User: An aspartate on a strand catches my eye in the DUF2794 domain-containing protein from Alphaproteobacteria: a negative charge in the middle of the site a nanobody is meant to cover. Which one is it, and what meets it at the outset? Here are the two chains, numbered straight along each one rather than by an antibody scheme.
Target: MQLIKSKAINYNDKDKVFFSKKELQIILQLYSKQVSCGTCRDYSIDNIKKKAVFSFFKSTFDKPLFQIEKKKDAKNILSFQFNLTYKQKIIETNVSITKILRRLDKRFEFFNKNKKG
Starting binder: QVQLQESGGGLVQAGGSLRLSCAASGNTFSIDAMGWYRQAPGKEREFVAGIRRGKTYYADSVKGRFTISRDNAKNTVYLQMNSLKPEDTAVYYCAAKVTATATRYWGQGTQVTVSS

The two are predicted to dock like this:
């Protein structure tokens, strides 16, 4: 019966969260650094379930090395919060994407120092 | 901008076979990669098989049993699942990744249940 009406489409459209152009720009600058280092070769963006997720991959179809998740702040619906995830565990939550990216940059430095070669 | 429709799921006895299909529609010229993921109750969604630029990739748990293929003329990807085990029971999701934006689009999923 749900195949007859477009109710699901309307529900999904009004609840979606996206990274802004400025947010993507600064995330991609960090990604480009990791491509130059050989640490990352791929990324993806997912916009589902009231969140936007940017995933860093070592290689296509691997599990994500790191992820940045953007969602509406539960305490202030006019603002967003960001989660940084490593190995499927949230390692930092902050309303400032700049602080998240600073933490991620340091995690990449540590990760890269421990790589063989 | 890309819509995905899975089909072919169902109930099957251990040792049996199923073939899943995922038809892509919309802006299909932009698709860089397509793949299958699965999620069992209480577990995280995990990669099963993928195809990108003619190359195929498999999770270790399915190598030798599952085969991914793509029919570009029909914009459809298939997952042939042989020698099914109860551990393969999950909702199987198709995903397509767009080249320009790296955005992944997901289907609604199809249930695969392997009994006994």
């Amino acid at each position: 019966m749900q195949l007859i009406k477009s109710k699901a489409i309307n529900y999904n459209d009004k609840d979606k969260v996206f990274f802004s152009k400025k947010e993507l720009q600064i995330i991609l600058q960090l990604y480009s650094k990791q491509v130059s280092c050989g640490t990352c070769r791929d990324y993806s963006i997912d916009n589902i379930k009231k969140k936007a997720v940017f995933s860093f991959f070592k290689s296509t179809f691997d599990k994500p090395l790191f992820q940045i998740e953007k969602k509406k702040d539960a305490k202030n619906i006019l603002s967003f919060q960001f989660n940084l995830t490593y190995k499927q565990k949230i390692i930092e939550t902050n309303v400032s994407i700049t602080k998240i990216l600073r933490r991620l940059d340091k995690r990449f430095e540590f990760f890269n120092k421990n790589k063989k070669g | 901008q890309v819509q995905l429709q899975e089909s072919g799921g169902g109930l099957v006895q251990a040792g049996g076979s199923l073939r899943l299909s995922c038809a892509a529609s919309g802006n299909t010229f932009s698709i860089d990669a397509m793949g299958w993921y699965r999620q069992a109750p209480g577990k995280e969604r995990e990669f099963v098989a993928g195809i990108r630029r003619g190359k195929t990739y498999y999770a270790d748990s399915v190598k030798g049993r599952f085969t991914i293929s793509r029919d570009n003329a029909k914009n459809t990807v298939y997952l042939q699942m042989n020698s099914l085990k109860p551990e393969d029971t999950a909702v199987y999701y198709c995903a397509a990744k767009v080249t320009a934006t790296a955005t992944r689009y997901w289907g609604q999923g199809t249930q695969v249940t392997v009994s006994s």

Advisor: It is the target's Asp42, in the strand stretch from Arg41 to Ile48. In the starting model, the binder's Lys97, in CDR3, forms a salt bridge with it. Further along the strand, CDR3's Arg104 pairs with the target's Asp46, while Ala102 and Arg104 make backbone hydrogen bonds with Ile45. To one side, the binder's Phe47 and Tyr57 rest against the target's Phe61, and Arg52 in CDR2 meets Thr60. All of this, the verdicts on binding included, comes from predicted structures; nothing here has been measured at the bench.

User: Start with CDR3. Is predicted binding to the target diminished in the T101V mutant?

Advisor: Yes, severely diminished in the predictions, so the starting design remains the current lead. Thr101 only grazes the target's Tyr43 and Ile45, and with Val101 the model finds no placement it trusts. Valine is close to threonine in size but lacks the hydroxyl, so lost polarity may matter. Such slight contacts don't explain so large a drop.

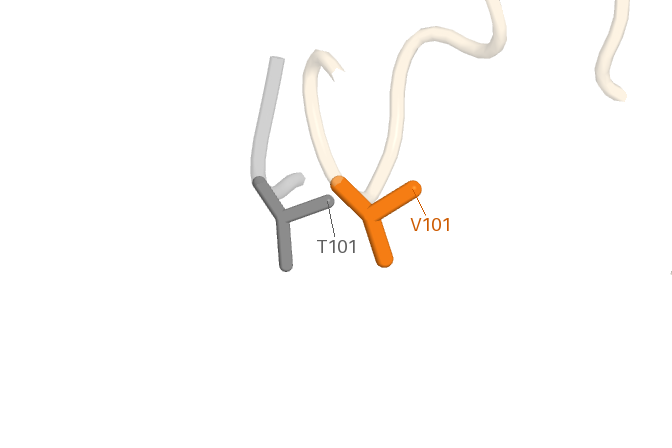
Close-up of T101V, with the old side chain gray and the new one orange; target residues are blue in these views, but none is close enough to be drawn here. In every panel, a dashed line is a polar contact in that particular model; the text follows the consensus of the predictions, so the two can differ.

User: Is K97R, which swaps one positive side chain for another, expected to increase the affinity of the binder for the target?

Advisor: No; a large decrease is expected, and Lys97 stays. Lysine has a salt bridge with Asp42, a hydrogen bond to the backbone of Tyr43 and packing against Ser44. Arg97 keeps only the salt bridge. The charge is preserved, so the loss probably lies in how the bulkier arginine fits among its neighbors in this version of the loop.

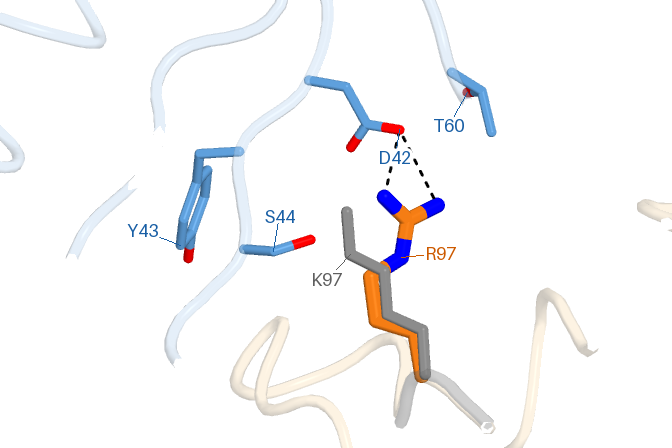
Close-up of K97R, with the target's Asp42, Tyr43, Ser44 and Thr60.

User: Now CDR2. I'm curious whether G50D leaves the target bound more firmly than the current lead does.

Advisor: No, far less firmly, by prediction, and the edit is dropped. Gly50 sits beside the target's Phe61 with almost no contact. Asp50 puts a charged side chain there, and the modelled complex loses any dependable arrangement. A charge next to an aromatic ring is a plausible problem, as is the added bulk.

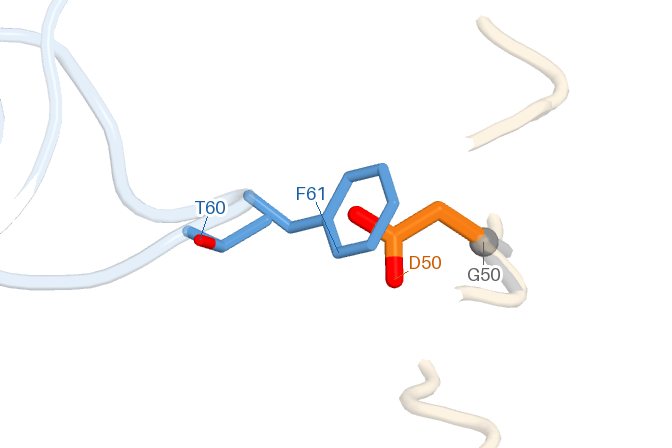
Close-up of G50D, the variant laid onto the earlier design's pose, with the target's Thr60 and Phe61.

User: Should I expect A102T, in CDR3, to leave binding to the target intact, or change it?

Advisor: Change it, much for the worse, according to the predictions; Ala102 stays in the current lead. Alanine packs against Tyr43 and shares backbone hydrogen bonds with Ile45. With Thr102, no reliable interface is modelled. Threonine is only a little larger and adds a hydroxyl, and the contacts don't show why that should cost so much.

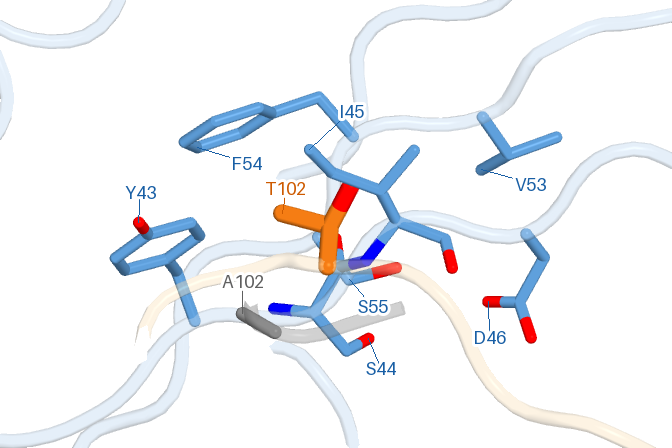
Close-up of A102T, the variant laid onto the earlier design's pose, with target residues including Tyr43, Ser44, Ile45 and Asp46.

User: Back to position 50, with a greasy side chain this time. If G50I went into the binder, would the complex with the target be more or less stable?

Advisor: Much less stable, as modelled, so glycine is kept. Gly50 makes only a passing contact with Phe61, and Ile50 yields no binding arrangement the model stands behind. Isoleucine is uncharged, unlike aspartate, yet both edits fail. What they share is a side chain where glycine has none, which suggests that space is short here.

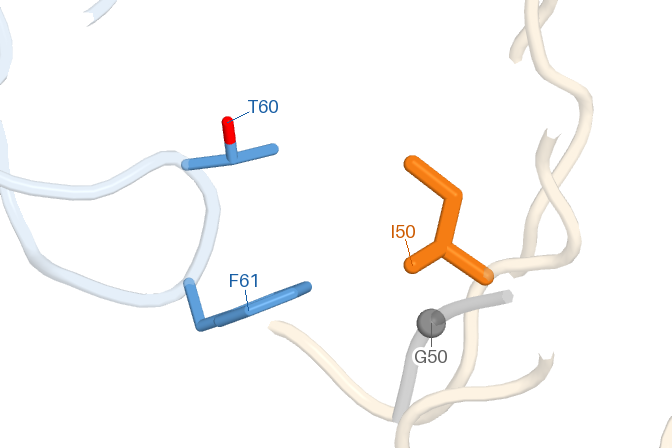
Close-up of G50I, with the target's Thr60 and Phe61.

User: Does R104Y, in CDR3, give the target a stronger predicted partner than the current lead?

Advisor: No, a much weaker one in the predictions, and Arg104 stays. Arginine forms a salt bridge with the target's Asp46, packs against Ser44 and Asp46, and shares backbone hydrogen bonds with Ile45. Once Tyr104 replaces it, the computed interface is no longer credible. Tyrosine is large but neutral, so it cannot answer the aspartate's charge.

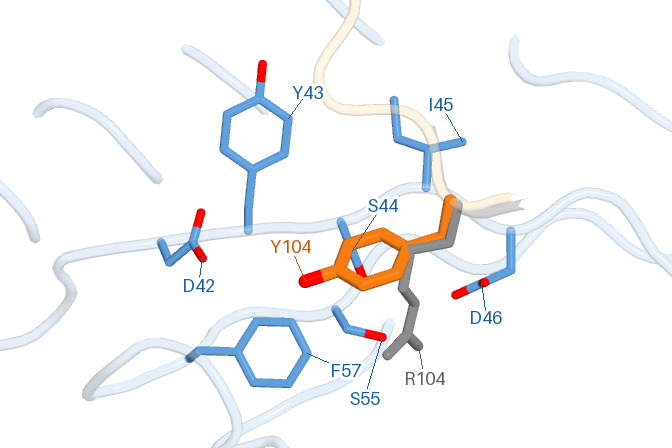
Close-up of R104Y, the variant laid onto the earlier design's pose, with target residues including Ser44, Ile45 and Asp46.

User: Position 102 again, now with a long, charged side chain. Is predicted binding to the target diminished in the A102R mutant?

Advisor: No; it is enhanced, by prediction, and A102R becomes part of the current lead. Ala102's packing on Tyr43 and its backbone hydrogen bonds with Ile45 both survive. Arg102 adds a salt bridge with the target's Asp42 and a hydrogen bond to Tyr31. The likely reason is charge: a second positive side chain, alongside Lys97, now meets Asp42.

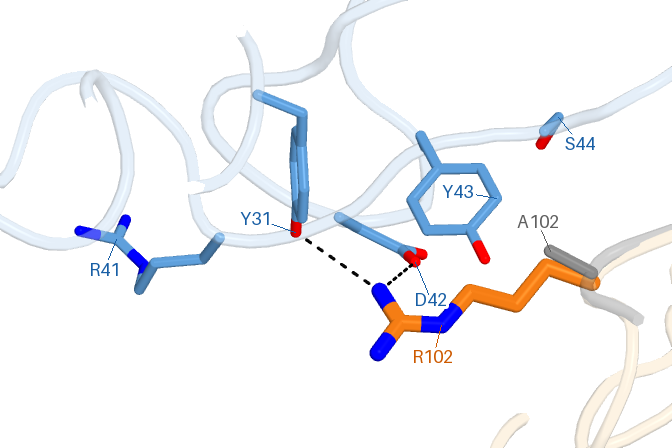
Close-up of A102R, with the target's Tyr31, Arg41, Asp42, Tyr43 and Ser44.

User: Two edits together on that new lead: R52L in CDR2 and K97Y in CDR3. Is the pair expected to increase the affinity of the binder for the target?

Advisor: No; a large decrease is expected, and neither edit is carried forward. In the lead, Arg52 hydrogen-bonds to Thr60 and packs on Thr60 and Phe61, while Lys97 holds Asp42, the Tyr43 backbone and Ser44. In the mutant, neither new residue has a trustworthy placement. Tyr97 gives up the positive charge facing Asp42, a plausible cause, but the pair cannot be split from this result.

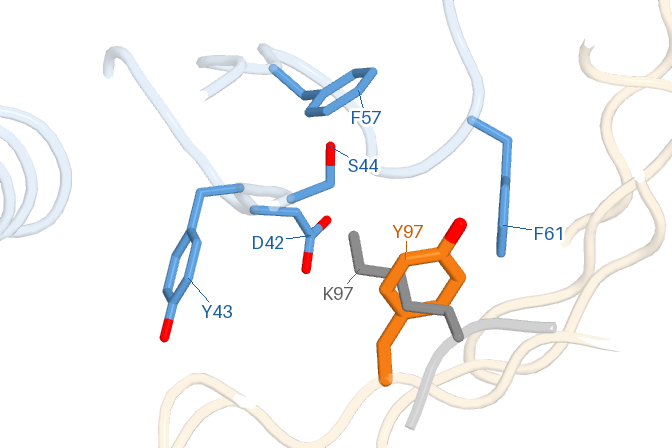
Close-up of K97Y from the paired mutant, with the target's Asp42, Tyr43, Ser44, Phe57 and Phe61.

User: Another pair, side by side in CDR3: T101I and R102T. Do they leave the target bound more firmly than the current lead does?

Advisor: No, far less firmly, in the computed comparison, and both are set aside. Arg102 loses its salt bridge with Asp42 and its hydrogen bond to Tyr31, while Thr101 had little contact to lose. No convincing complex is modelled for the double mutant. Removing arginine's charge probably hurts, though Ile101 may contribute as well.

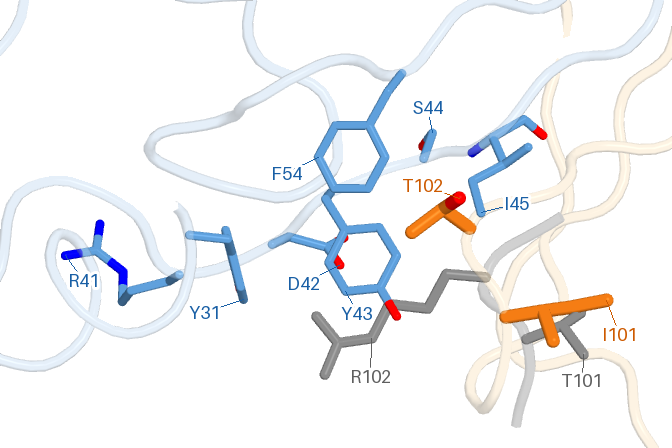
Close-up of T101I and R102T, the variant laid onto the earlier design's pose, with target residues including Tyr31, Asp42, Tyr43 and Ile45.

User: Should I expect G50A in CDR2 together with R104I in CDR3 to leave binding to the target intact, or change it?

Advisor: Change it, sharply for the worse, in the predictions; the current lead keeps Gly50 and Arg104. Ile104 has no charge to offer Asp46, where arginine had a salt bridge, and Ala50 adds a small side chain near Phe61. The modelled interface falls apart. The missing charge is a reasonable suspect, but the two edits came together, so the blame stays shared.

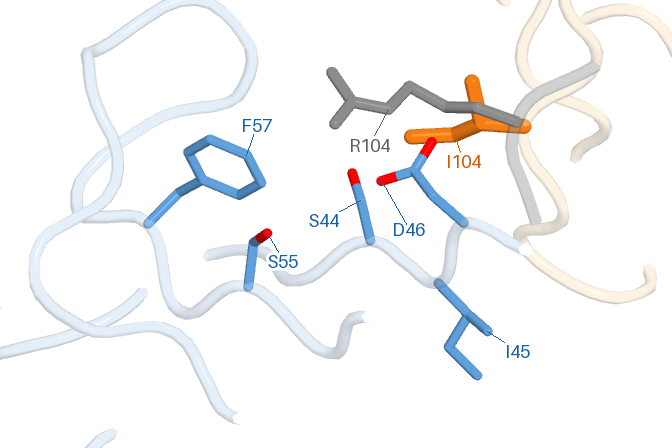
Close-up of R104I from the paired mutant, laid onto the earlier design's pose, with target residues including Ser44, Ile45 and Asp46.

User: T101V was tried before Arg102 was in place. If it went into the current lead, would the complex with the target be more or less stable?

Advisor: Less stable, by prediction, though the drop is not as steep as before. Thr101 stays. This time the interface is still modelled: Val101's backbone gains a hydrogen bond to Tyr43, but neighboring Arg102 loses its hydrogen bond to Tyr31. That trade may account for the decline, with valine's missing hydroxyl as another possibility.

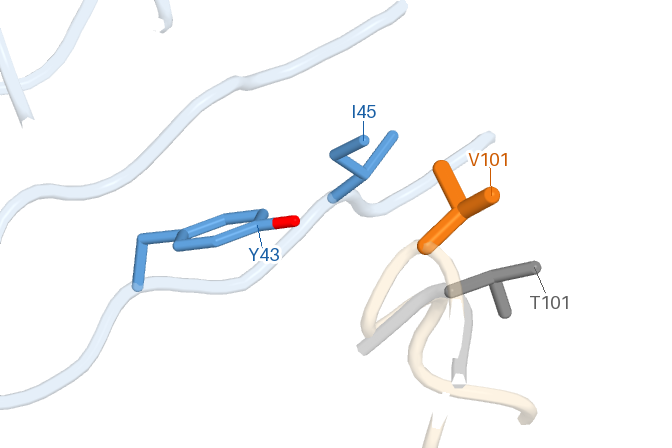
Close-up of T101V in the later lead, with the target's Tyr43 and Ile45.

User: Over to CDR2's aromatic residue. Does Y57V give the target a stronger predicted partner than the current lead?

Advisor: No, a weaker one, according to the predictions, so Tyr57 is retained. Both tyrosine and valine pack on the target's Phe61, but valine is smaller and has no ring to set against phenylalanine's. That probably makes for a poorer partner. Arg52 nearby also loses its packing on Thr60.

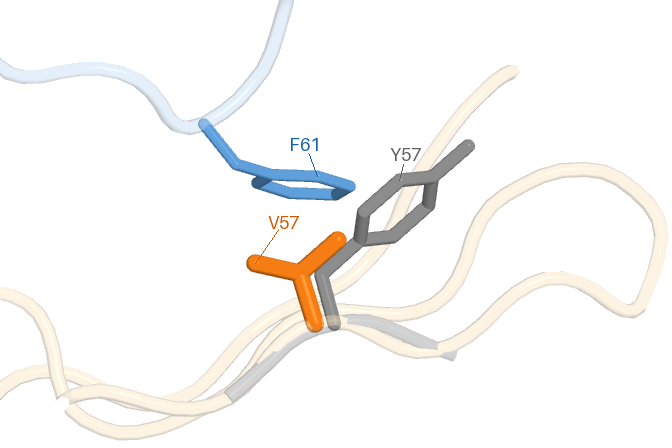
Close-up of Y57V, with the target's Phe61.

User: What about adding an aromatic ring in CDR1? Is predicted binding to the target diminished in the A33F mutant?

Advisor: Yes, diminished in the predictions, and Ala33 is kept. Alanine only brushes Phe61, whereas Phe33 packs on it. Yet the whole modelled pose shifts, and Arg52 loses its packing on Thr60. Phenylalanine is much larger than alanine, so the new contact may come at the price of displacing the binder.

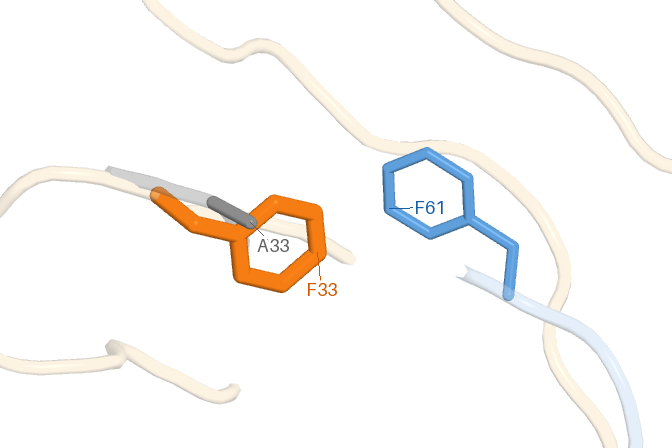
Close-up of A33F, with the target's Phe61.

User: Next door, is M34K expected to increase the affinity of the binder for the target?

Advisor: No; no real change is expected, and the edit is not carried forward. Met34 and Lys34 alike have only a marginal contact with Phe61, which fits the flat result. Elsewhere, the binder's Glu44 picks up a hydrogen bond to the target's Gln88 and packs on it, without any clear predicted benefit.

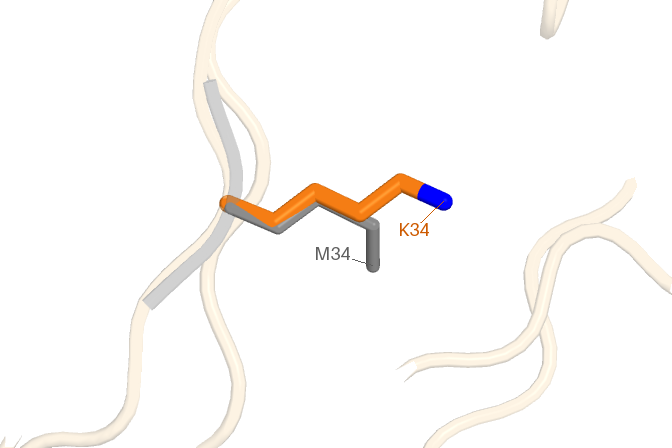
Close-up of M34K, with no target residue close enough to be drawn.

User: R52L returns, this time alongside K97R. Does that pair leave the target bound more firmly than the current lead does?

Advisor: Yes, more firmly, by prediction, and both edits enter the current lead. Leu52 gives up Arg52's hydrogen bond to Thr60 but still packs on Thr60 and Phe61, as suits a greasy side chain beside an aromatic one. Arg97 keeps lysine's salt bridge with Asp42 and its hydrogen bonds to Ser44 and the Tyr43 backbone, losing only the packing on Ser44. K97R did badly alone in the starting design, so its setting seems to matter. Neither edit can claim the gain by itself.

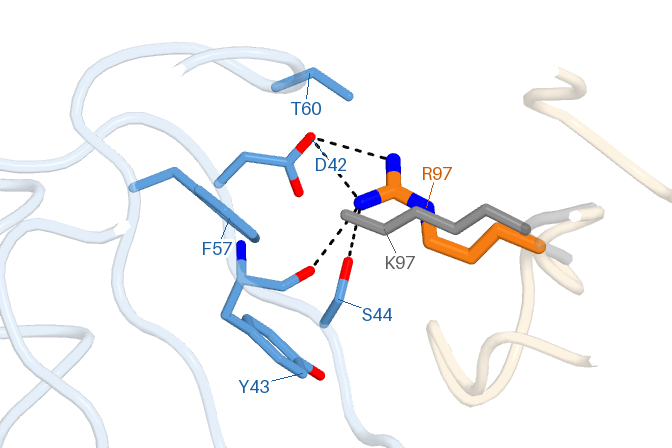
Close-up of K97R from the paired mutant, with the target's Asp42, Tyr43, Ser44, Phe57 and Thr60.

User: Should I expect R102H to leave binding to the target intact, or change it?

Advisor: Leave it about intact, in the predictions; with no gain, Arg102 stays. His102 loses the hydrogen bond to Tyr31 and replaces the salt bridge with a hydrogen bond to Asp42. It also gains one to the backbone of Tyr43, and keeps the Tyr43 packing and the backbone pairing with Ile45. Histidine is still polar enough to engage the aspartate, which may be why little changes.

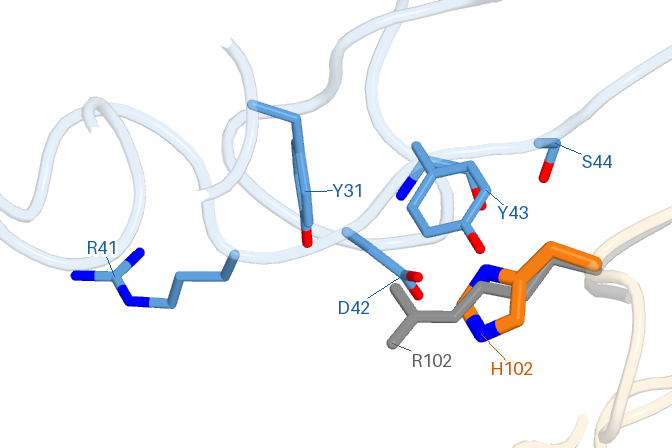
Close-up of R102H, with the target's Tyr31, Arg41, Asp42, Tyr43 and Ser44.

User: If R97N and R102T both went into the binder, would the complex with the target be more or less stable?

Advisor: Far less stable, as modelled, and the current lead keeps both arginines. Each of them has a salt bridge with Asp42, and Asn97 and Thr102 are neutral. The model no longer commits to a way of binding. Losing both positive charges opposite the aspartate is the likely cause, though the separate shares are unknown.

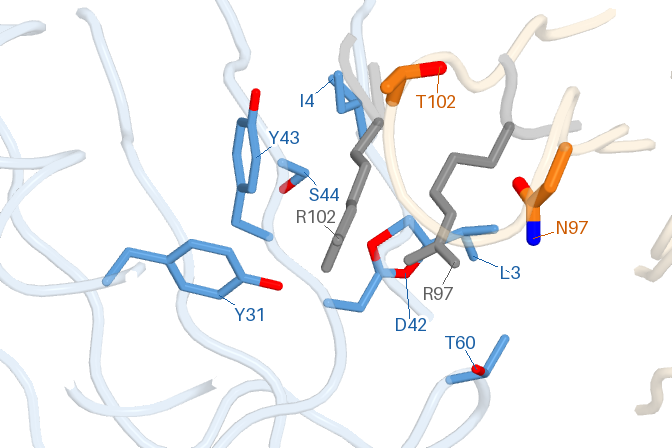
Close-up of R97N and R102T, with target residues including Tyr31, Asp42, Tyr43, Ser44 and Thr60.

User: And greasy replacements at the same two positions: do R97I and R102L give the target a stronger predicted partner than the current lead?

Advisor: No, a much weaker one, in the computed ranking, so both edits are left out. Ile97 and Leu102 can neither pair with Asp42's charge nor replace the side-chain hydrogen bonds to Tyr31, Ser44 and the Tyr43 backbone. Again there is no interface to rely on. Hydrophobic side chains facing an aspartate are a probable mismatch, with the two edits inseparable here.

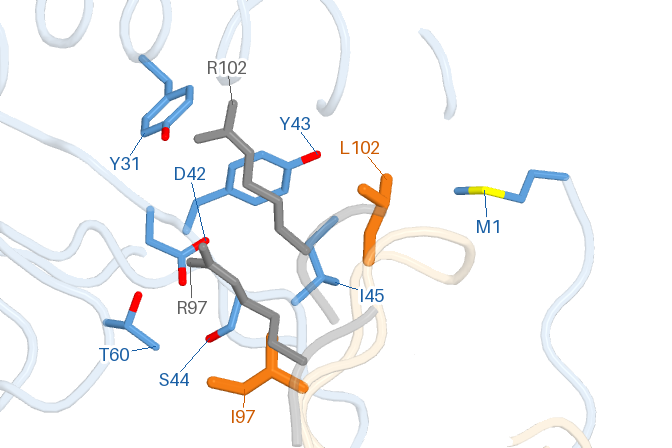
Close-up of R97I and R102L, with target residues including Tyr31, Asp42, Tyr43, Ser44 and Ile45.

User: Is predicted binding to the target diminished in the T103L mutant, also in CDR3?

Advisor: Yes, diminished in the predictions, and Thr103 stays. Threonine lightly touches the target's Ile45 and Asn47, while Leu103 packs on Ile45. On contacts alone that looks like a gain, so they don't explain the decline. Swapping a polar side chain for a larger, greasy one may carry a cost that they don't show.

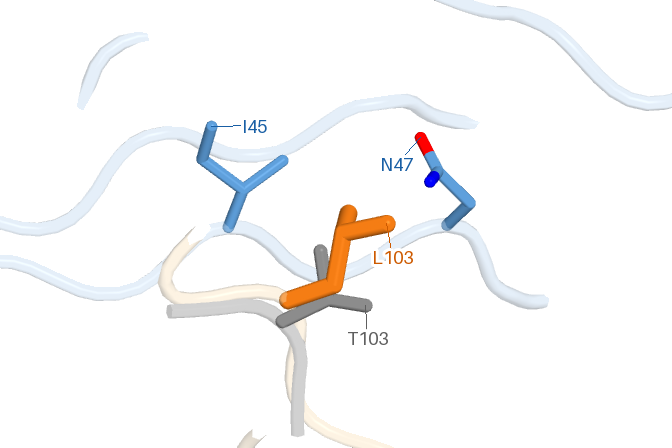
Close-up of T103L, with the target's Ile45 and Asn47.

User: Which design stands as the overall best, and how does it compare with the start?

Advisor: The best is the lead carrying A102R, R52L and K97R, predicted to be a far better binder than the starting design.
Final binder: QVQLQESGGGLVQAGGSLRLSCAASGNTFSIDAMGWYRQAPGKEREFVAGILRGKTYYADSVKGRFTISRDNAKNTVYLQMNSLKPEDTAVYYCAARVTATRTRYWGQGTQVTVSS

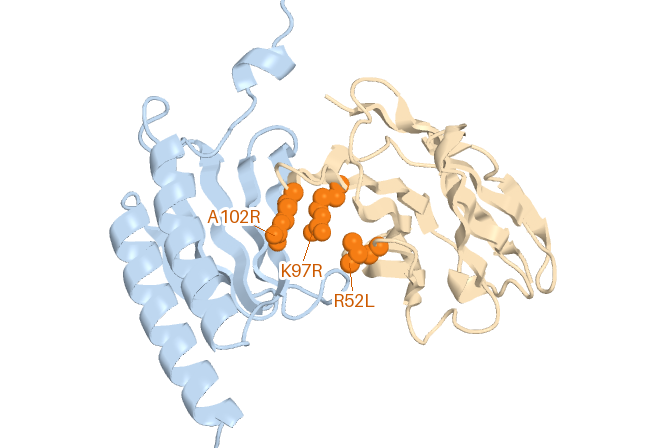
The whole final complex, target pale blue and binder pale orange, with the side chains that differ from the start as orange spheres.

User: So what does this target want from a binder?

Advisor: Above all, the predictions favor positive charge opposite the strand's two aspartates. Arg97 and Arg102 both meet Asp42, and Arg104 meets Asp46. At 102, arginine is favored and histidine comes out about level, while threonine fared badly each time. At 97, the choice between lysine and arginine appears to depend on the surroundings; tyrosine, asparagine and isoleucine all appeared in mutants that did far worse, but always beside another edit. At 104, neutral tyrosine did badly alone, and isoleucine did so in a pair.

Around Phe61, the predictions favor tyrosine at 57 over valine. Leucine at 52 suits the final design, though it was never tested apart from a change at 97. Keep glycine at 50: aspartate and isoleucine each failed there, and alanine failed in a pair. Avoid filling position 33 with phenylalanine, even though it reaches Phe61. Position 34 seems tolerant, at least of lysine.

Threonine is also the safer choice at 101 and 103, for reasons the contacts leave partly open. Phe47, against Phe61, and Trp106, against Asp46 and Ile48, complete the modelled interface, but no edit tested either. The broader lesson is that an added contact is not automatically a gain: A33F and T103L both gained packing, and both were predicted to bind less well.